Client: The target is the toxin co-regulated pilus biosynthesis protein Q C-terminal domain-containing protein from Idiomarina tyrosinivorans: MVSPKFALHKGPLQPQIERLLTAEFNVDTVDWQASPHHQWPTEFTVEAVSWRQVLGKILSAYKLQAVFYANRSAVIRYREQ

The starting nanobody is: EVQLVESGGGLVQPGGSLRLSCAASGRTSNTILMGWYRQAPGKGRELVAGIIRASGATGYADSVKGRFTISRDNAKNTLYLQMNSLRPEDTAVYYCAFIWLGSGPLPGLLYEYWGQGTLVTVSS

Predicted structure:
């Protein structure tokens, strides 16, 4: 079985995370409740044993979390301290 | 306010090994990515290996996978690159970089901190 891998590119974070959520998490709608200005700094491929882990490793850099709902929506927001 | 000092470069024969070190001083808590970049003559600077600070996730350029290992010692604020099975095409100046996420009213800002570079030459 091929391990999940997601290639990040230098540029805005939000569209890249939304693409990941749509492609691998069966999400139709993303409610982005964080800064729209976050940037990813470099070409970098994240690999993990699951897509949930791939997403978590990326979001952790910005102290973000994803919350999924039954209506195929996800909220991206800052983690509570 | 982060200072980075690289060490460990040098001349090595093909098939040899080197270990690069990057000692960081100053505040590192805002770092999102730590990495080694290289720049060969006539080429742009490329990421060789990186670590996402919060998660410890690592990533490698395809050309070095299986040969290079990035690691860190958080107690010493030091980033390492172990380079094994070196090839002539690995010849480059290697740079340590720490990328900070800015705080304050403009939360999208990134600050890049770079070391001076350390030369690695792989030659017979």
């Amino acid at each position: 079985m091929v391990s999940p891998k997601f290639a990040l590119h230098k540029g805005p974070l939000q569209p890249q995370i939304e693409r990941l959520l749509t492609a691998e998490f069966n999400v139709d709608t993303v409610d982005w409740q964080a800064s729209p200005h976050h940037q990813w700094p470099t070409e970098f491929t994240v690999e993990a044993v699951s897509w949930r882990q791939v997403l978590g490793k990326i979001l952790s850099a910005y102290k973000l979390q994803a919350v999924f709902y039954a209506n195929r929506s996800a909220v991206i927001r800052y983690r509570e301290q | 306010e982060v200072q980075l000092v690289e060490s460990g470069g040098g001349l090595v024969q093909p098939g040899g090994s080197l270990r690069l070190s990057c000692a960081a001083s100053g505040r590192t808590s805002n770092t999102i990515l730590m990495g080694w970049y290289r720049q060969a003559p006539g080429k742009g600077r490329e990421l060789v290996a990186g670590i996402i600070r919060a998660s410890g996730a690592t990533g490698y350029a395809d050309s070095v996978k299986g040969r290079f290992t990035i690691s860190r010692d958080n107690a010493k604020n030091t980033l390492y690159l172990q380079m094994n099975s070196l090839r002539p095409e690995d010849t480059a100046v290697y740079y340590c970089a720490f990328i900070w996420l800015g705080s304050g009213p403009l939360p999208g800002l990134l600050y890049e901190y770079w070391g001076q570079g350390t030369l690695v030459t792989v030659s017979s």

Where do they meet?

Consultant: Largely around the target's Q39 to T42 loop, F44 on a strand, and the helical residues K57, S60, A61 and Y62. The binder's CDR1 and CDR3 gather around target P41, CDR2 lies against the helix, and framework Y37 hydrogen-bonds to target T42. Numbering is sequential along each chain rather than by an antibody scheme. All structures and binding outcomes here are computed, not measured.

Client: Is the binder mutation L101->F favourable for binding?

Consultant: No, it is predicted to be strongly unfavourable. L101 in CDR3 rests against target H38 and Y62, and with phenylalanine the mutant has no reliable placement on the target. A rigid ring may not fit where the smaller leucine does. The starting design remains the running best.

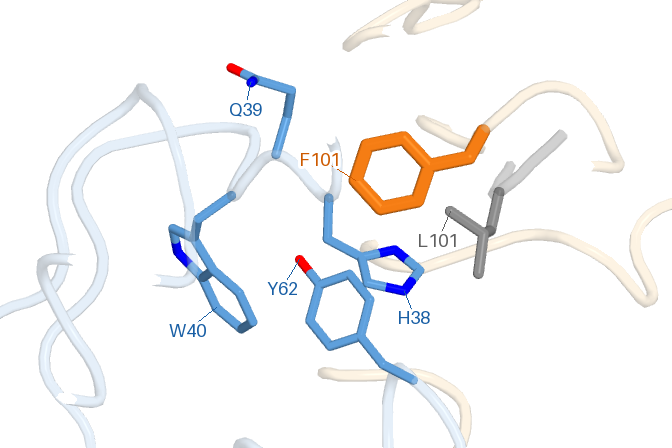
L101->F beside target H38, Q39, W40 and Y62, with the old side chain gray, the new one orange and target residues blue. In every panel, a dashed line is a polar contact in that particular model; the text follows the consensus of the predictions, so the two can differ.

Client: Give a verdict on P107->S: tighter, looser or the same?

Consultant: About the same, by prediction. P107 in CDR3 only grazes target S35 and H38. Serine makes no lasting contact, and binder L101 loses its packing against H38. These contacts seem to matter little here, and the mutation is not kept.

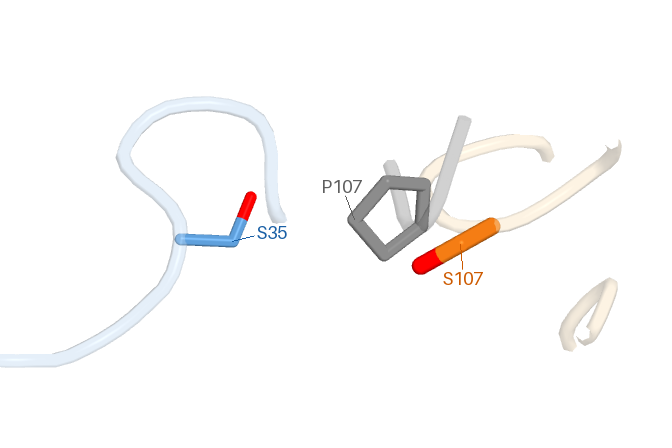
P107->S with target S35.

Client: Does A54->T do anything to binding?

Consultant: Yes, it is predicted to strengthen it. A54 in CDR2 simply touches target S60. Threonine packs against S60 and A61, hydrogen-bonds to the backbone of both, and makes a further hydrogen bond to S60. Its hydroxyl and methyl groups probably suit a part of the helix offering both polar partners and packing surface. This mutant becomes the running best.

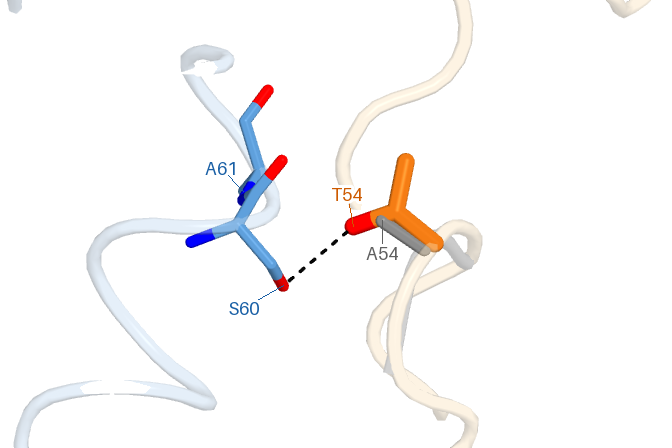
A54->T with target S60 and A61.

Client: With T54 in place, is S29->Y a favourable change?

Consultant: It is predicted to be neutral. Neither serine nor tyrosine at this CDR1 position engages the target. A salt bridge between binder K65 and target E47 disappears without evident cost. S29 stays.

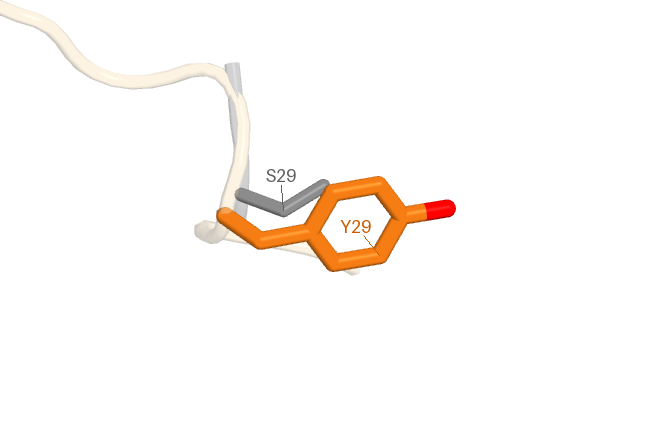
S29->Y, with no target residue close enough to draw.

Client: Is A57->P tighter, looser or the same?

Consultant: Much looser, by prediction. The binder's A57 in CDR2 lies against the target's K57, and the proline mutant yields no trustworthy complex. Proline restricts the backbone and removes its amide hydrogen, which could distort this stretch of CDR2. Alanine stays.

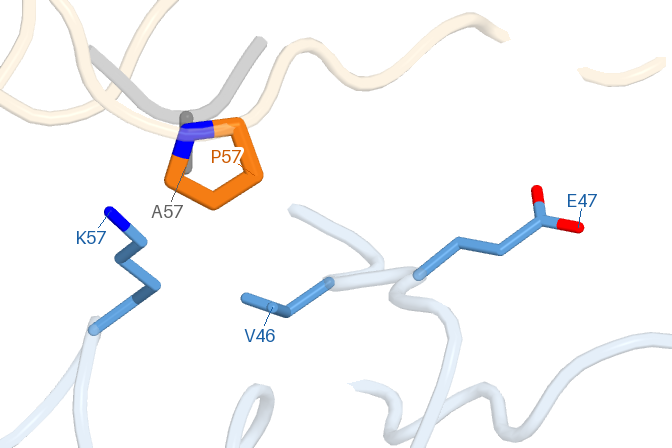
A57->P with target V46, E47 and K57.

Client: Does L110->P affect binding at all?

Consultant: Yes, it greatly weakens predicted binding. L110 in CDR3 covers target Q39 and P41, whereas the mutant finds no convincing bound position. Proline lacks leucine's reach and may also bend the loop, so either effect could be responsible. Leucine is retained.

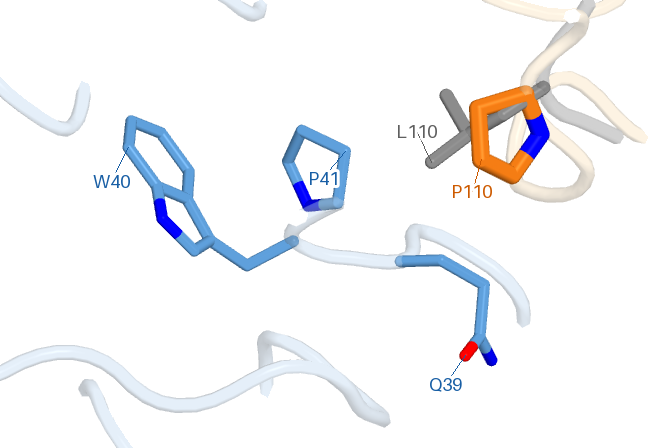
L110->P with target Q39, W40 and P41.

Client: Is L101->F favourable now that the running best carries T54?

Consultant: No, the prediction is again strongly unfavourable. Leucine's packing against target H38 and Y62 gives way to an uncertain complex. The added hydrogen bonds in CDR2 apparently cannot offset the ring, and L101 stays.

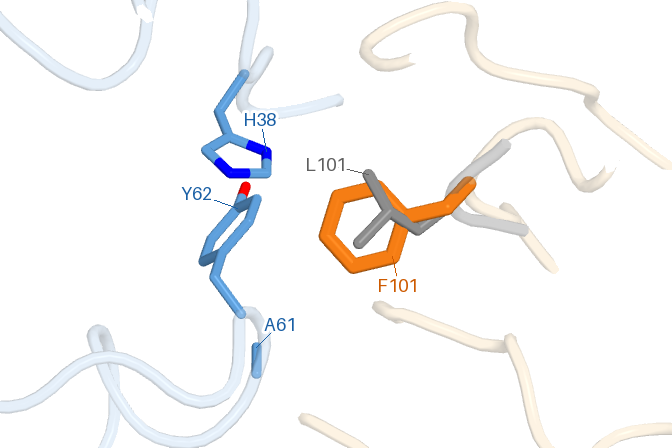
L101->F with target H38, A61 and Y62.

Client: What is the verdict on I52->F?

Consultant: Far looser, as modelled. I52 in CDR2 sits against target W40 and F44, and the mutant cannot be placed with confidence. Aromatic neighbours do not guarantee room for another ring, and this hydrophobic patch probably fits the more compact isoleucine. The running best is unchanged.

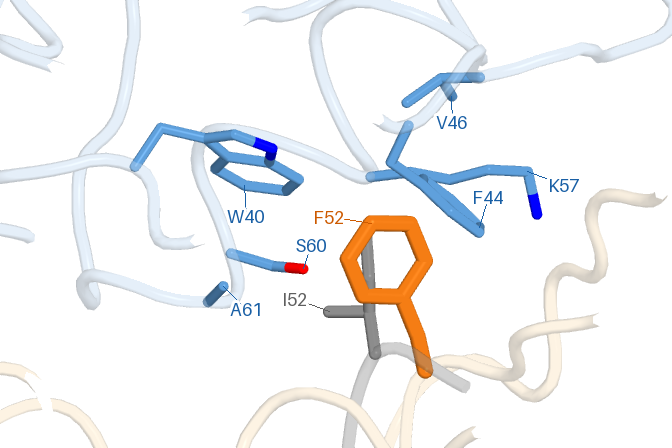
I52->F with target W40, F44, V46, K57, S60 and A61.

Client: Does S55->T make any difference?

Consultant: Yes, it sharply weakens computed binding. S55 in CDR2 lies against target K57, while threonine leaves no dependable binding arrangement. The hydroxyl is preserved, so the added methyl may crowd the helix or alter the turn's preferred shape. Serine stays.

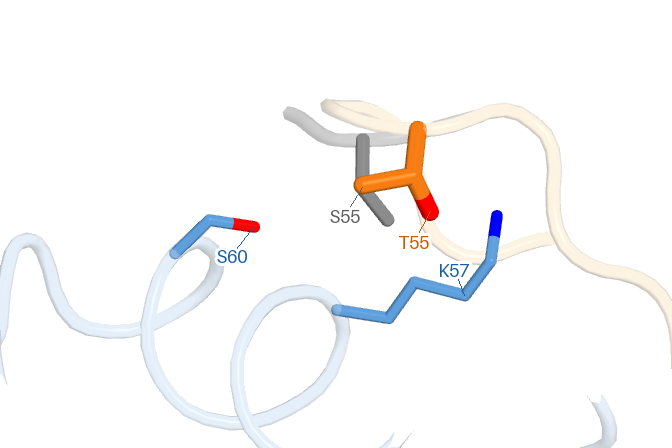
S55->T with target K57 and S60.

Client: Is L33->F + P105->G + L106->Y + P107->Q favourable?

Consultant: Yes, it is predicted to be favourable. In CDR1, F33 touches target P41, T42 and F44, just as leucine does. In CDR3, positions 105 and 106 have no persistent contact before or after, while Q107 brushes target H38 and Y78 as well as proline's neighbours, S35 and H37. Binder I32 loses contact with target P41, and binder K65 loses its salt bridge to target E47.

Removing prolines might let CDR3 settle differently, but this mutant cannot assign credit to any one mutation. All four enter the running best.

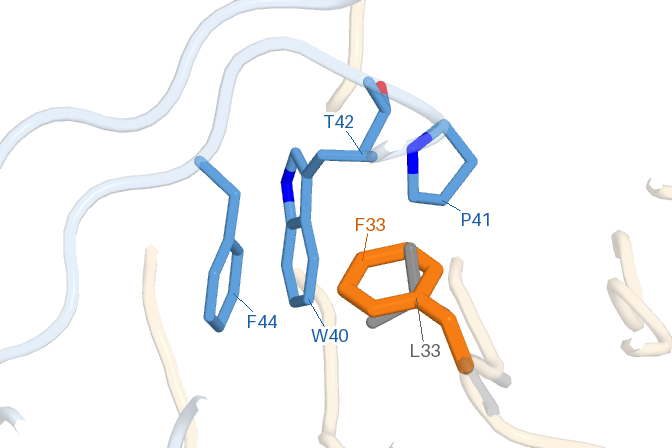
L33->F with target W40, P41, T42 and F44.

Client: Tighter, looser or the same for L109->G?

Consultant: About the same, by prediction. Neither residue at this CDR3 position holds a contact with the target, which may be why the side chain is dispensable. The mutation is not carried forward.

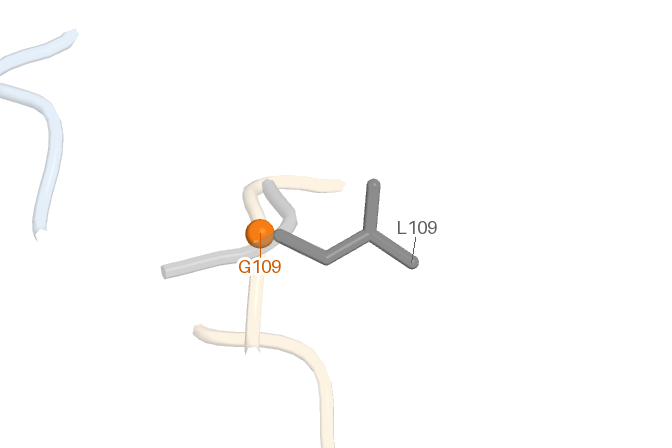
L109->G, with no target residue near enough to show.

Client: Does I99->R do anything to binding?

Consultant: Yes, it is expected to weaken it severely. I99 in CDR3 presses against target P41, and the arginine mutant has no credible docked structure. A long, charged side chain is probably a poor partner for that nonpolar ring. Isoleucine stays.

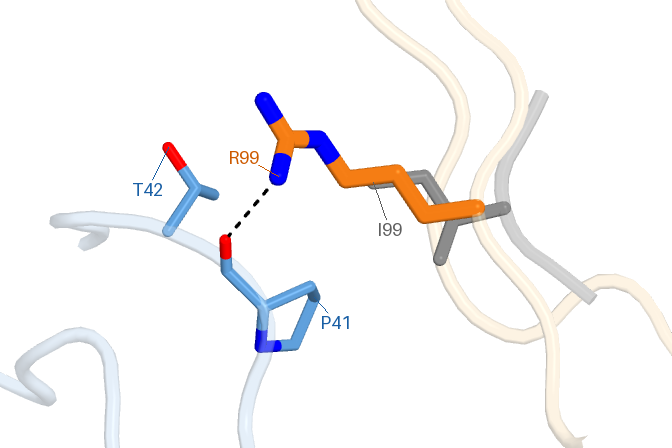
I99->R with target P41 and T42.

Client: Could you say whether W100->D is favourable?

Consultant: Yes, it is predicted to be favourable. Neither residue at this CDR3 position makes a stable target contact, and binder L101 loses its packing against target H38, so the contacts do not explain the gain. D100 joins the running best.

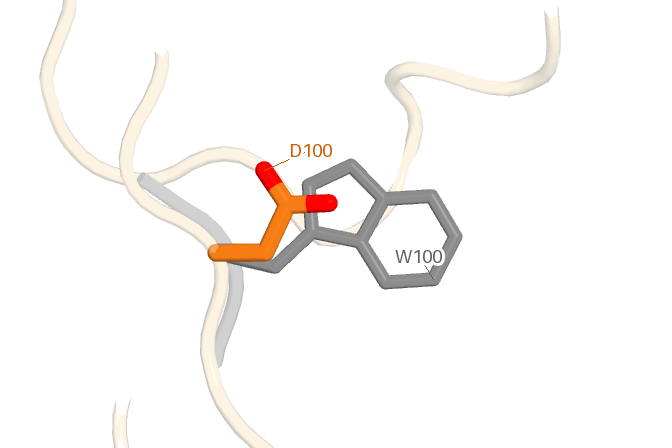
W100->D, with no target residue close enough to draw.

Client: Give a verdict on F33->L, which restores the starting residue.

Consultant: Tighter, as modelled. Both residues pack against target T42 and F44. Elsewhere, binder G105 gains a backbone hydrogen bond to target H38, binder I32 loses contact with target Y62, and binder E112 loses a salt bridge to target K10.

The smaller leucine may let the nanobody seat differently. It is preferred in this background, which shows how an improved combination can include a mutation worth undoing. L33 returns to the running best.

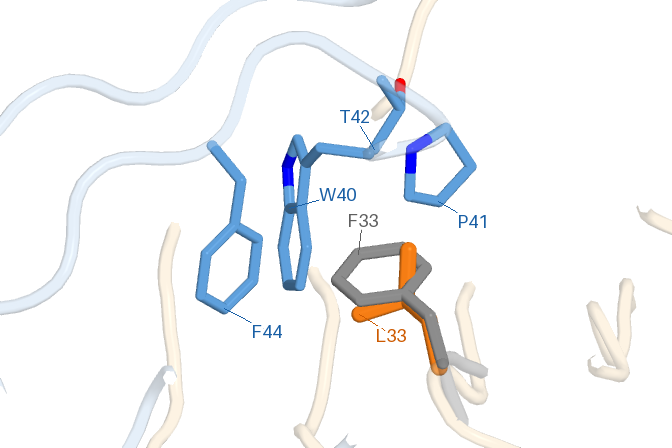
F33->L with target W40, P41, T42 and F44.

Client: Does G59->V change binding at all?

Consultant: Yes, it greatly weakens predicted binding. G59 in CDR2 only skims target F44 and T45. Valine packs against F44, and binder I32 and L33 regain target Y62 and P41, respectively. Binder K65 also moves away from the like charge of target K5.

However, binder S55 loses a hydrogen bond to the backbone of target K57, and binder Y106 loses its packing against target S35, both present in the running best by now. Valine may wedge the binder into a poorer position despite the new contacts. Glycine stays.

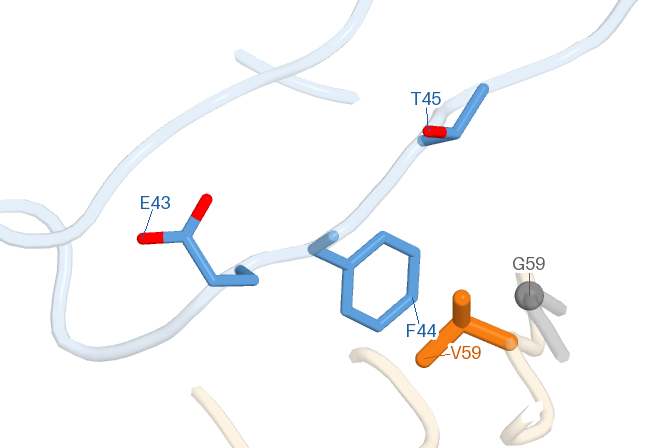
G59->V with target E43, F44 and T45.

Client: Is A57->W a favourable change?

Consultant: No, it is computed to be very unfavourable. Alanine's contact with target K57 gives way to a complex with no settled geometry. Since proline also fares badly, this position seems to need a small residue that leaves the backbone unstrained. A57 is kept.

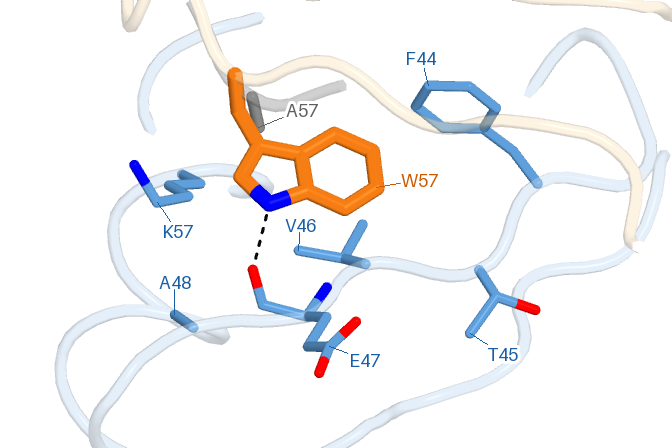
A57->W with target F44 through A48 and K57.

Client: Is G105->T tighter, looser or the same?

Consultant: Far looser, by prediction. Glycine's backbone hydrogen bond to target H38 disappears, and threonine makes no lasting contact. Binder Y106 also loses its backbone hydrogen bond to target S35 and its packing against target S35 and Y78.

Binder Q107 gains packing against H38 and a hydrogen bond to Y78, and binder I32 regains target Y62, but these do not compensate. Glycine probably permits a loop shape that branched threonine disfavours, and it stays.

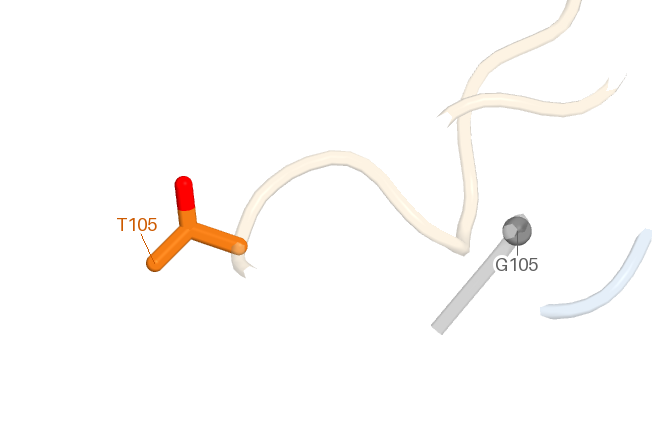
G105->T, with the old binder laid onto the new pose and no target residue close enough to draw.

Client: Which design is best overall?

Consultant: The one carrying A54->T + W100->D + P105->G + L106->Y + P107->Q. It has a confidently modelled interface and is predicted to bind far better than the start. Its sequence is: EVQLVESGGGLVQPGGSLRLSCAASGRTSNTILMGWYRQAPGKGRELVAGIIRTSGATGYADSVKGRFTISRDNAKNTLYLQMNSLRPEDTAVYYCAFIDLGSGGYQGLLYEYWGQGTLVTVSS

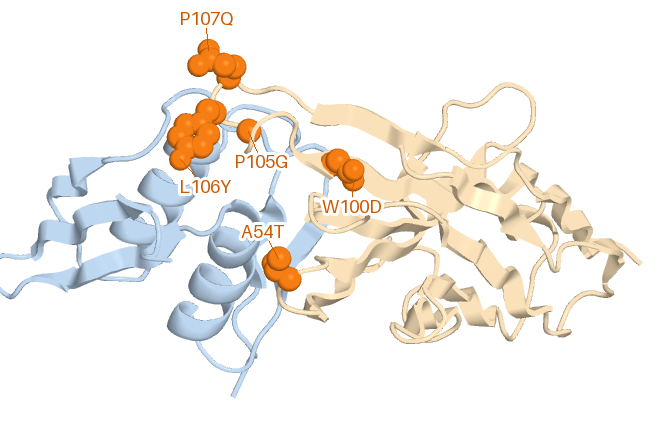
The whole final complex, with the target pale blue, the binder pale orange and side chains that differ from the start as orange spheres.

Client: What does this target want from a binder?

Consultant: The predictions favour aliphatic side chains over its proline and aromatic surface. Binder I32, I99 and L110 surround target P41, L33 meets target T42 and F44, I52 meets target W40 and F44, and L101 meets target Y62.

Around that core, they favour hydrogen bonds: binder Y37 to target T42, T54 to target S60 and A61, and S55 to the backbone of target K57. In CDR3, the backbones of G105 and Y106 bond to target H38 and S35, with the tyrosine also lying against target Y78. Aspartate is preferred to tryptophan at binder position 100, for no evident reason.

They also favour keeping binder A57, G59 and G105 small. The changes to avoid in the binder are phenylalanine at 52 or 101 and, less severely, at 33; proline at 57 or 110; tryptophan at 57; arginine at 99; and branching near the backbone, as with threonine at 55 or 105 and valine at 59.